The target is a DUF1844 domain-containing protein from Actinomadura.

Target sequence: MSAGTDREIGEELLLLTAYLLSSGRGLFDEPRAYGPLRCADAARRALALAEQSGIDNEEVHAIRTRLDDVVQGAMGETQLDDLLDHLCERMATVLHDSDLITPTQT

Starting nanobody, numbered sequentially along the chain: QVQLQESGGGLVQAGGSLRLSCAASGNTDNINFMGWYRQAPGKEREFVAAIFGNVNTAYADSVKGRFTISRDNAKNTVYLQMNSLKPEDTAVYYCASDGILYWGQGTQVTVSS

Computed backbone of the complex, before any changes:
């Protein structure tokens, strides 16, 4: 599982990179309001890959699920900036309060 | 990989209407952005309309109020309803998805006066 999963995640990271580059170029021509949505969508894809790689954290899953709703238009409101502020706070807490990040080696 | 196929182009008189379709196939699970661009002879390709997710739509100023984009999630298909067509709408219309990563081959729209 590990070797096959690592290759699949690598391939998905290349596709995510292509999405990010194409989004960056396309946003010169697209409405400015689509910039935050593309960032949210890319974050959603990145968290899904983190989960696929073996991250099993309840808050990570919850943040990713919330981003699924946002990008599909299910949030029911127009205040994406407030939502992203909240998700950034939740993500910062996850990164500070969990063992998800490997300590720096010396 | 994703393949996009446009249809619905044709010749129409000014003031008329056309409905374009863009069907997506292949690995479509992550597709949230679908959009329409157009290119007239001798001009750069320009943004026309897009939909993000199911309901978040946007339009170029030149088509606002005349064109409507919509999406059928069950079929991974996006539609562009073009009303009150003008000769300046004459172009090849392209469907794009996943940013501008995937493109269809285009469908010709010609508006005669």
């Amino acid at each position: 599982m590990s070797a096959g999963t690592d290759r699949e995640i690598g391939e998905e990271l290349l596709l995510l990179t292509a999405y990010l580059l194409s989004s960056g170029r396309g946003l010169f021509d697209e409405p400015r309001a689509y910039g935050p949505l593309r960032c949210a969508d890319a974050a959603r894809r990145a968290l899904a890959l983190a989960e696929q790689s073996g991250i099993d954290n309840e808050e990570v899953h919850a943040i990713r699920t919330r981003l699924d709703d946002v990008v599909q238009g299910a949030m029911g409101e127009t205040q994406l900036d407030d939502l992203l502020d909240h998700l950034c706070e939740r993500m910062a807490t996850v990164l500070h309060d969990s063992d998800l990040i490997t300590p720096t080696q010396t | 990989q994703v393949q996009l196929q446009e249809s619905g182009g044709g010749l129409v008189q000014a003031g008329g209407s056309l409905r374009l379709s863009c069907a997506a196939s292949g690995n479509t699970d992550n597709i949230n952005f679908m959009g329409w661009y157009r290119q007239a002879p001798g001009k750069e390709r320009e943004f026309v309309a897009a939909i993000f997710g199911n309901v978040n739509t946007a339009y170029a100023d030149s088509v606002k109020g005349r064109f409507t984009i919509s999406r059928d999630n069950a079929k991974n298909t996006v539609y562009l309803q073009m009303n009150s067509l003008k000769p300046e709408d004459t172009a090849v219309y392209y469907c794009a998805s996943d940013g501008i990563l995937y493109w269809g081959q285009g469908t010709q729209v010609t508006v005669s006066s």

All structures and binding outcomes here come from computed models of the complex, not from measurements.

## Candidate 1: positions 52 and 58

Problem: What happens when the nanobody's CDR2 takes two swaps, Phe52 to Ile and Ala58 to Val?

Solution: The candidate scores below the starting design, which remains the running best. Phe52 lies against the target's Tyr34, Leu37, Arg38, Asp41 and Val71, whereas Ile reaches only the first two. Val58 meets the target's Pro31 and Tyr34, as Ala does. Losing the broad aromatic ring is a plausible cost, though either swap could contribute.

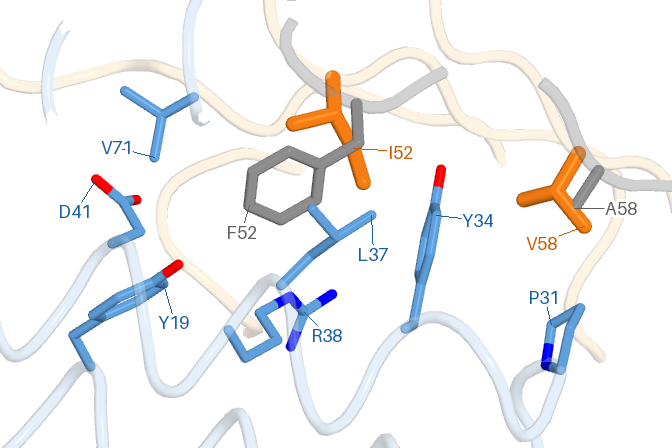
Phe52 to Ile and Ala58 to Val, with old side chains gray, new ones orange and target residues, including Pro31, Tyr34, Leu37 and Arg38, blue. In every panel, a dashed line is a polar contact in that particular model; a bond that most other predictions lack is treated as absent in the text.

## Candidate 2: position 58

Problem: How does the binder respond to Ala58 to Gly?

Solution: Predicted affinity increases, and Gly58 joins the running best. The Ala methyl group rests on the target's Pro31 and Tyr34, while Gly only grazes them. Reduced contact does not itself explain the gain. Removing the methyl may ease crowding or free the backbone to settle.

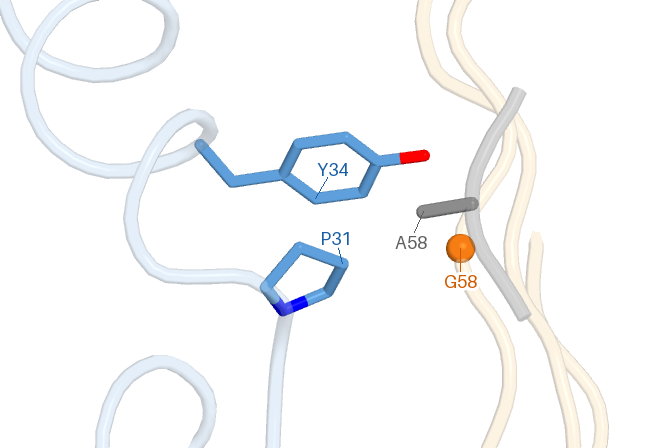
Ala58 to Gly beside the target's Pro31 and Tyr34.

## Candidate 3: positions 33 and 99

Problem: What follows from Phe33 to Leu in CDR1 with Gly99 to Pro in CDR3?

Solution: The predicted effect is negative, and both swaps are dropped. Phe33 spans the target's Glu30, Tyr34 and Arg38, but Leu keeps only Tyr34. Pro99, like Gly, makes only glancing contacts, and the binder's Ile100 leaves target Gly26. The missing ring or a stiffer CDR3 could be responsible.

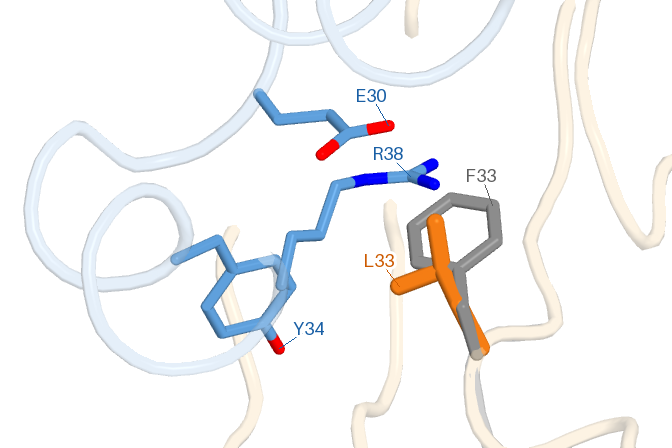
Phe33 to Leu with the target's Glu30, Tyr34 and Arg38.

## Candidate 4: position 57

Problem: What does Thr57 to Phe do in CDR2?

Solution: Predicted binding is about unchanged, so Thr stays. Either residue merely brushes the target's Tyr34, which suggests that a ring here finds little extra surface to cover.

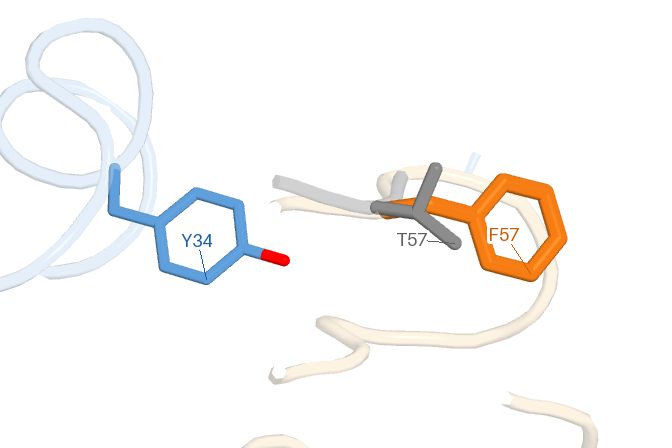
Thr57 to Phe near the target's Tyr34.

## Candidate 5: position 58

Problem: How does Gly58 to Arg compare with the running best?

Solution: It is predicted to weaken binding and is set aside. Arg presses against the target's Pro31 and Tyr34, which Gly hardly reaches, but the backbone hydrogen bond between binder Asn54 and target Gln72 disappears. The long side chain may nudge CDR2 out of position.

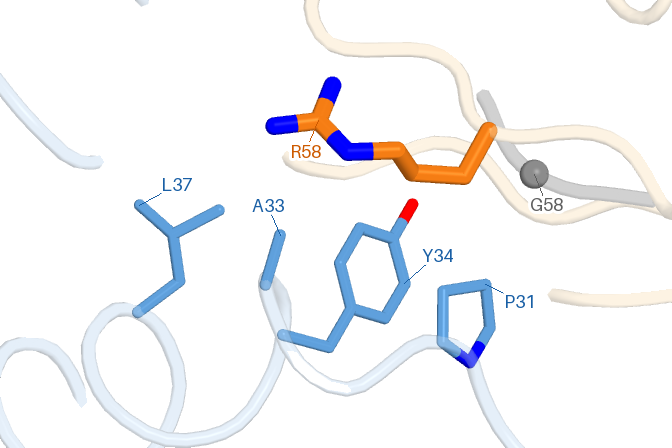
Gly58 to Arg with the target's Pro31, Ala33, Tyr34 and Leu37.

## Candidate 6: position 58

Problem: What is the effect of Gly58 to Trp?

Solution: The candidate scores far below the running best, so Gly remains. The indole adds contact with the target's Pro31, Ala33, Tyr34 and Leu37. However, binder Ala50 loses its backbone hydrogen bond to Tyr34, and binder Phe33 and Phe47 part from target Glu30 and Asp29, respectively. Bulk here seems to disturb the surrounding fit.

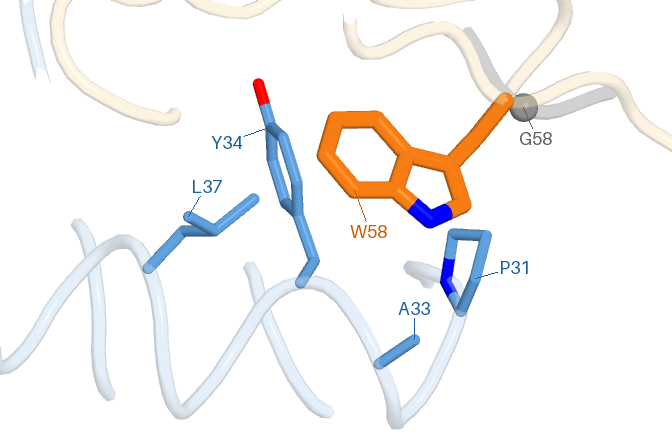
Gly58 to Trp with the target's Pro31, Ala33, Tyr34 and Leu37.

## Candidate 7: positions 55 and 58

Problem: How do Val55 to Leu and Gly58 to Ala fare together in CDR2?

Solution: Predicted affinity decreases, and neither is kept. Val55 sits against the target's Gly73 and Ala74, whereas the longer Leu only skims Gly73. Ala58 regains contact with target Pro31 and Tyr34. Undoing the earlier Gly swap probably costs something, and the share due to Leu55 is unclear.

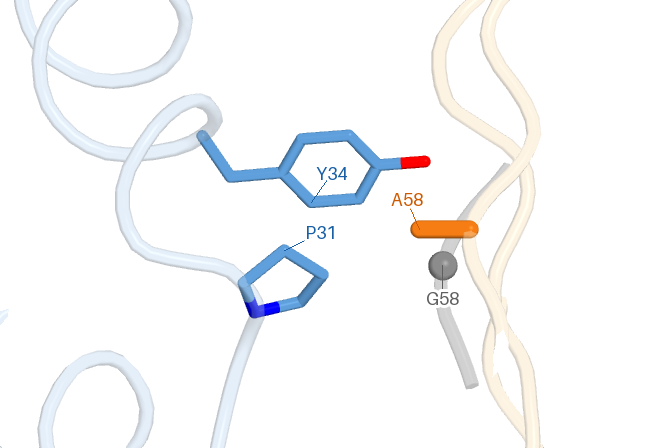
Gly58 to Ala beside the target's Pro31 and Tyr34.

## Candidate 8: positions 32 and 33

Problem: What comes of Asn32 to His and Phe33 to Leu in CDR1?

Solution: The pair scores about level with the running best and is not adopted. Asn32 hydrogen-bonds to the target's Asp41, His bonds to Arg44 instead, and both touch Val71. Leu33 again gives up target Glu30 and Arg38, while the backbone of binder Asp98 gains a bond to Arg38. These gains and losses may cancel.

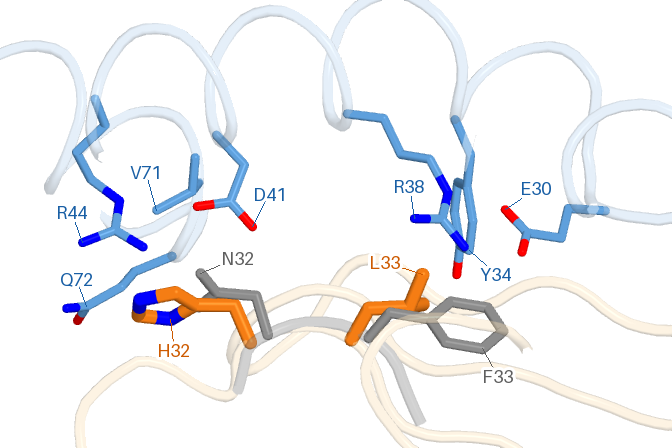
Asn32 to His and Phe33 to Leu among target residues including Tyr34, Arg38, Asp41 and Arg44.

## Candidate 9: positions 56 and 98

Problem: What happens with Asn56 to Lys in CDR2 and Asp98 to Glu in CDR3?

Solution: By the model, this candidate is less likely to bind, and the running best stands. Lys56 preserves the contacts with target Tyr34 and Leu37, and Glu98 those with Tyr19, Ser22 and Arg45. The losses lie elsewhere: binder Asn54's backbone bond to target Gln72, and binder Ile100's contact with target Gly26. The contacts do not reveal which swap is responsible.

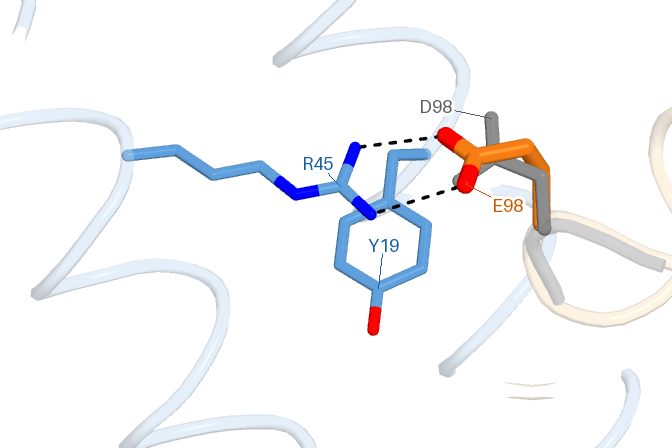
Asp98 to Glu with the target's Tyr19 and Arg45.

## Candidate 10: positions 32 and 98

Problem: What happens when Asn32 to Ile accompanies Asp98 to Glu?

Solution: The predicted effect is positive, and both swaps enter the running best. Ile32 trades a hydrogen bond to the target's Asp41 for packing against it, and stays beside Val71, a suitable neighbour for a nonpolar side chain. Glu98 keeps the contact with target Tyr19 and the salt bridge to Arg45, but loses the backbone bond to Ser22. This comparison alone cannot divide the credit.

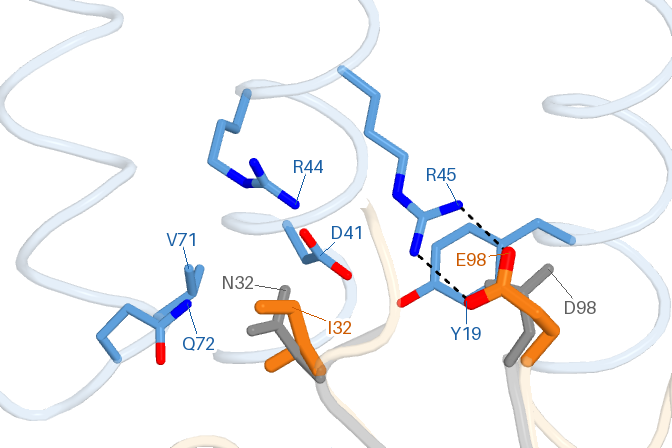
Asn32 to Ile and Asp98 to Glu with target residues including Tyr19, Asp41, Arg45 and Val71.

## Candidate 11: position 50

Problem: How does Ala50 to Leu, at the start of CDR2, affect the design?

Solution: Predicted affinity decreases sharply, so Ala stays. Ala50 nestles against the target's Tyr34 and hydrogen-bonds to it through the backbone. Leu still touches the ring, but Tyr34's backbone partners shift from binder positions 50 and 52 to 57 and 58. Binder Phe33 also loses target Glu30 and Tyr34. The larger side chain probably crowds the tyrosine out of its seat.

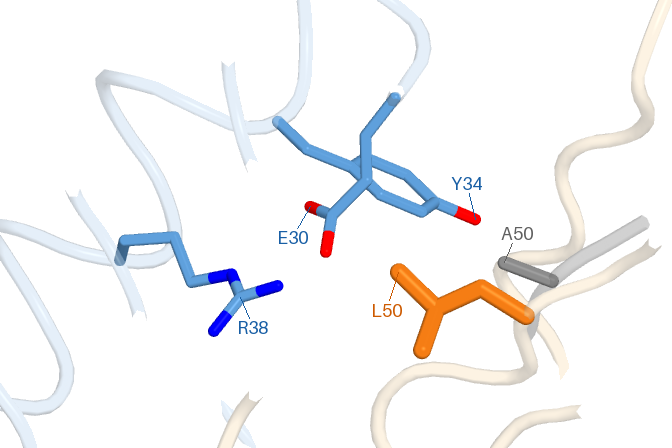
Ala50 to Leu with the target's Glu30, Tyr34 and Arg38.

## Candidate 12: position 53

Problem: What does Gly53 to Ser do in CDR2?

Solution: It scores below the running best and is discarded. Both residues lightly touch the target around Val71 and Gln72. With Ser, however, binder Asn54 loses its backbone bond to Gln72, and binder Phe52 loses target Arg38. Gly may permit a loop shape that positions both neighbours.

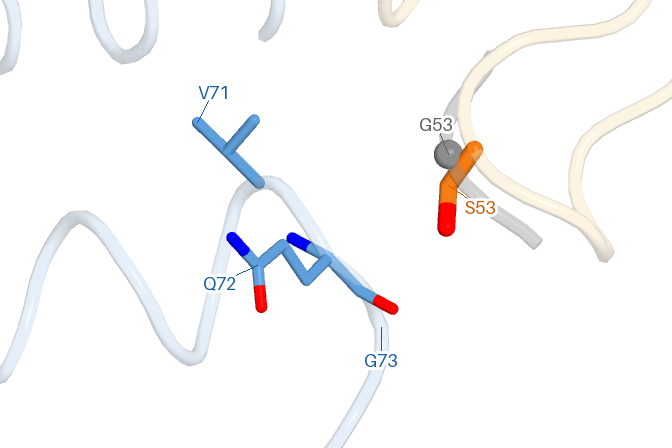
Gly53 to Ser near the target's Val71, Gln72 and Gly73.

## Candidate 13: positions 54 and 98

Problem: How does the binder fare with Asn54 to Gln and Glu98 to Val?

Solution: The pair is predicted to weaken binding and is not kept. Gln54 retains the backbone-to-backbone bond with the target's Gln72 but lacks the side-chain bond that Asn makes. Val98 touches target Tyr19 and gains a backbone bond to Ser22, yet has no charge to pair with Arg45. Either lost polar interaction could matter.

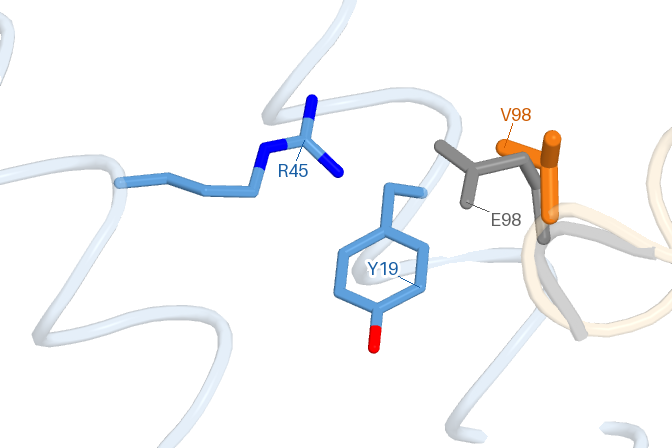
Glu98 to Val with the target's Tyr19 and Arg45.

## Candidate 14: positions 52 and 102

Problem: What results from Phe52 to Leu in CDR2 and Tyr102 to His in CDR3?

Solution: The predicted effect is strongly negative, and both are dropped. Leu52 holds the target's Tyr34 and Leu37 but falls short of Arg38 and Val71. His102 loses Tyr's faint contact with target Leu15. The resemblance to Ile52 points toward the missing Phe ring, although neither candidate changes that position alone.

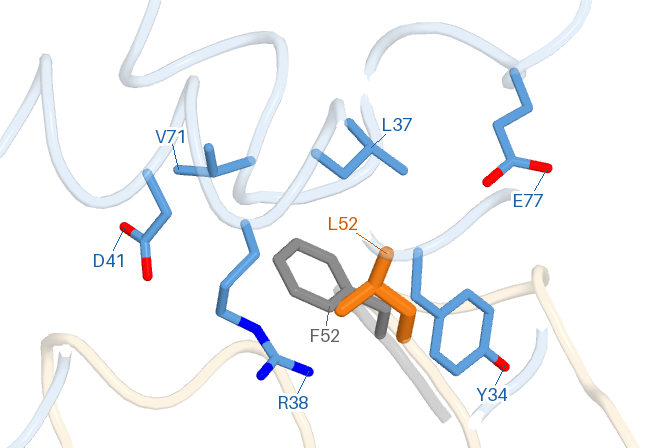
Phe52 to Leu among target residues including Tyr34, Leu37, Arg38 and Val71.

## Candidate 15: position 99

Problem: What does Gly99 to Ser do in CDR3?

Solution: It is predicted to strengthen binding, and Ser99 joins the running best. Where Gly makes only light contact, Ser fits against the target's Ser22 and Ser23 and hydrogen-bonds to Glu30, Arg38 and the Ser22 backbone. Binder Ile100 also gains a backbone bond to Ser22. A small hydroxyl that both donates and accepts hydrogen bonds appears well suited to this polar site.

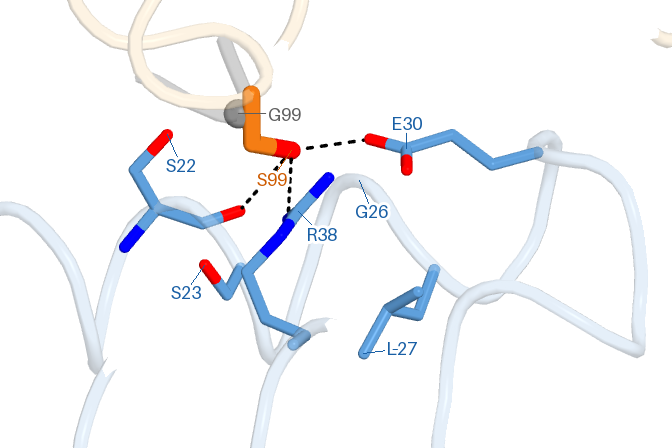
Gly99 to Ser among target residues including Ser22, Ser23, Glu30 and Arg38.

## Candidate 16: position 98

Problem: How does Glu98 to Leu compare with the running best?

Solution: By the model it is far less likely to bind, so Glu stays. Leu loses the salt bridge to the target's Arg45, the close contact with Tyr19 and the backbone bond to Ser22, which Glu makes in the running best. Neighbouring binder Ser99 also loses its bonds to target Ser22 and Glu30. The acid probably anchors this stretch of CDR3.

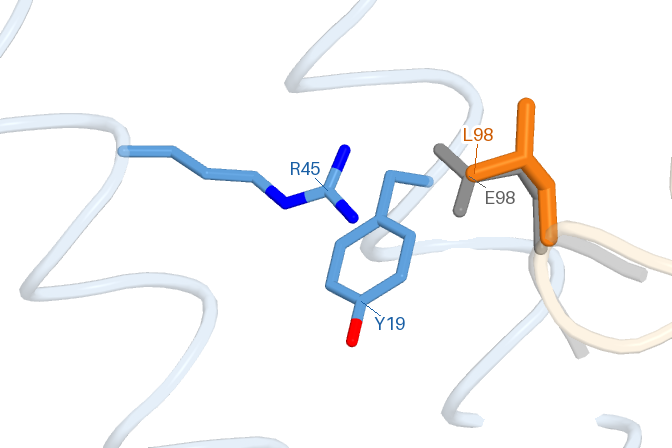
Glu98 to Leu with the target's Tyr19 and Arg45.

## Candidate 17: position 98

Problem: What is the effect of Glu98 to Asp?

Solution: Predicted affinity holds about steady, and Glu is retained. The shorter acid makes the same contacts with the target's Tyr19, Ser22 and Arg45, so charge seems to matter more than length. This hints that Ile32 drives the gain in candidate 10, although that design lacks Ser99.

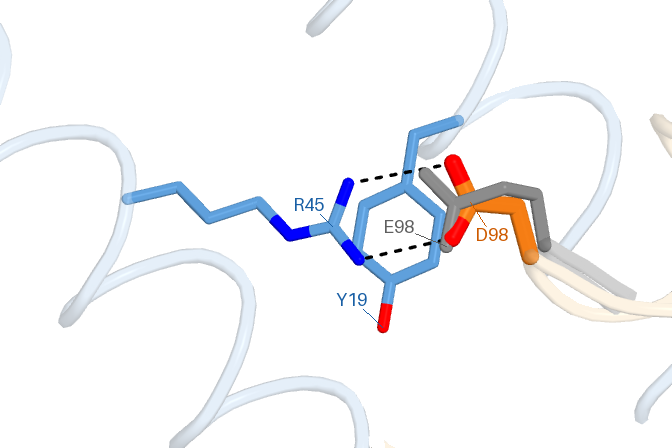
Glu98 to Asp with the target's Tyr19 and Arg45.

## What the predictions favor

The overall best is candidate 15, which carries Asn32 to Ile, Ala58 to Gly, Asp98 to Glu and Gly99 to Ser. It scores far above the starting design, and its interface is predicted with confidence.

Final sequence: QVQLQESGGGLVQAGGSLRLSCAASGNTDNIIFMGWYRQAPGKEREFVAAIFGNVNTGYADSVKGRFTISRDNAKNTVYLQMNSLKPEDTAVYYCASESILYWGQGTQVTVSS

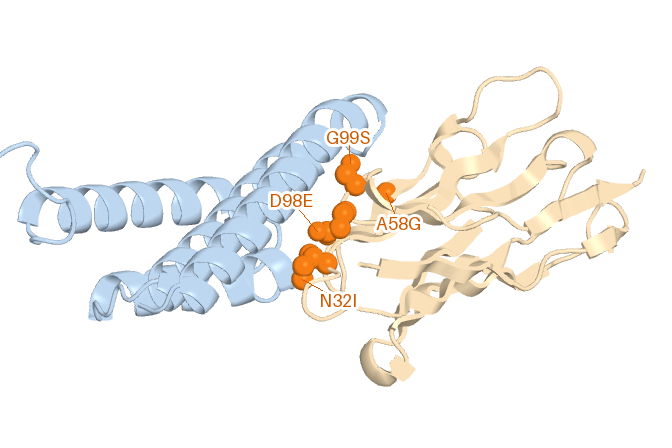
The whole final complex, with the target pale blue, the binder pale orange and side chains that differ from the start as orange spheres.

The predictions favor a close, uncrowded fit around the target's Tyr34. The binder supplies aromatic rings at Phe33 and Phe52, with the latter reaching across to target Val71, and small residues at Ala50 and Gly58. Nonpolar Ile32 appears to suit Val71 as well, while the binder's flexible Gly53 and polar Asn54 seem to support hydrogen bonding to target Gln72.

In CDR3, the models favor either acid at position 98 to pair with the target's Arg45, and Ser at 99 to link target Ser22, Glu30 and Arg38. The binder's Ile100 and Leu101 add nonpolar contact along the target helix from Ala18 to Gly26.

The clearest things to avoid are bulk at binder positions 50 and 58 and a nonpolar residue at 98. Replacing Gly53 or removing the Phe52 ring also looks unfavorable. Added contact does little for predicted binding when it comes at the expense of the backbone hydrogen bonds to the target's Tyr34 and Gln72.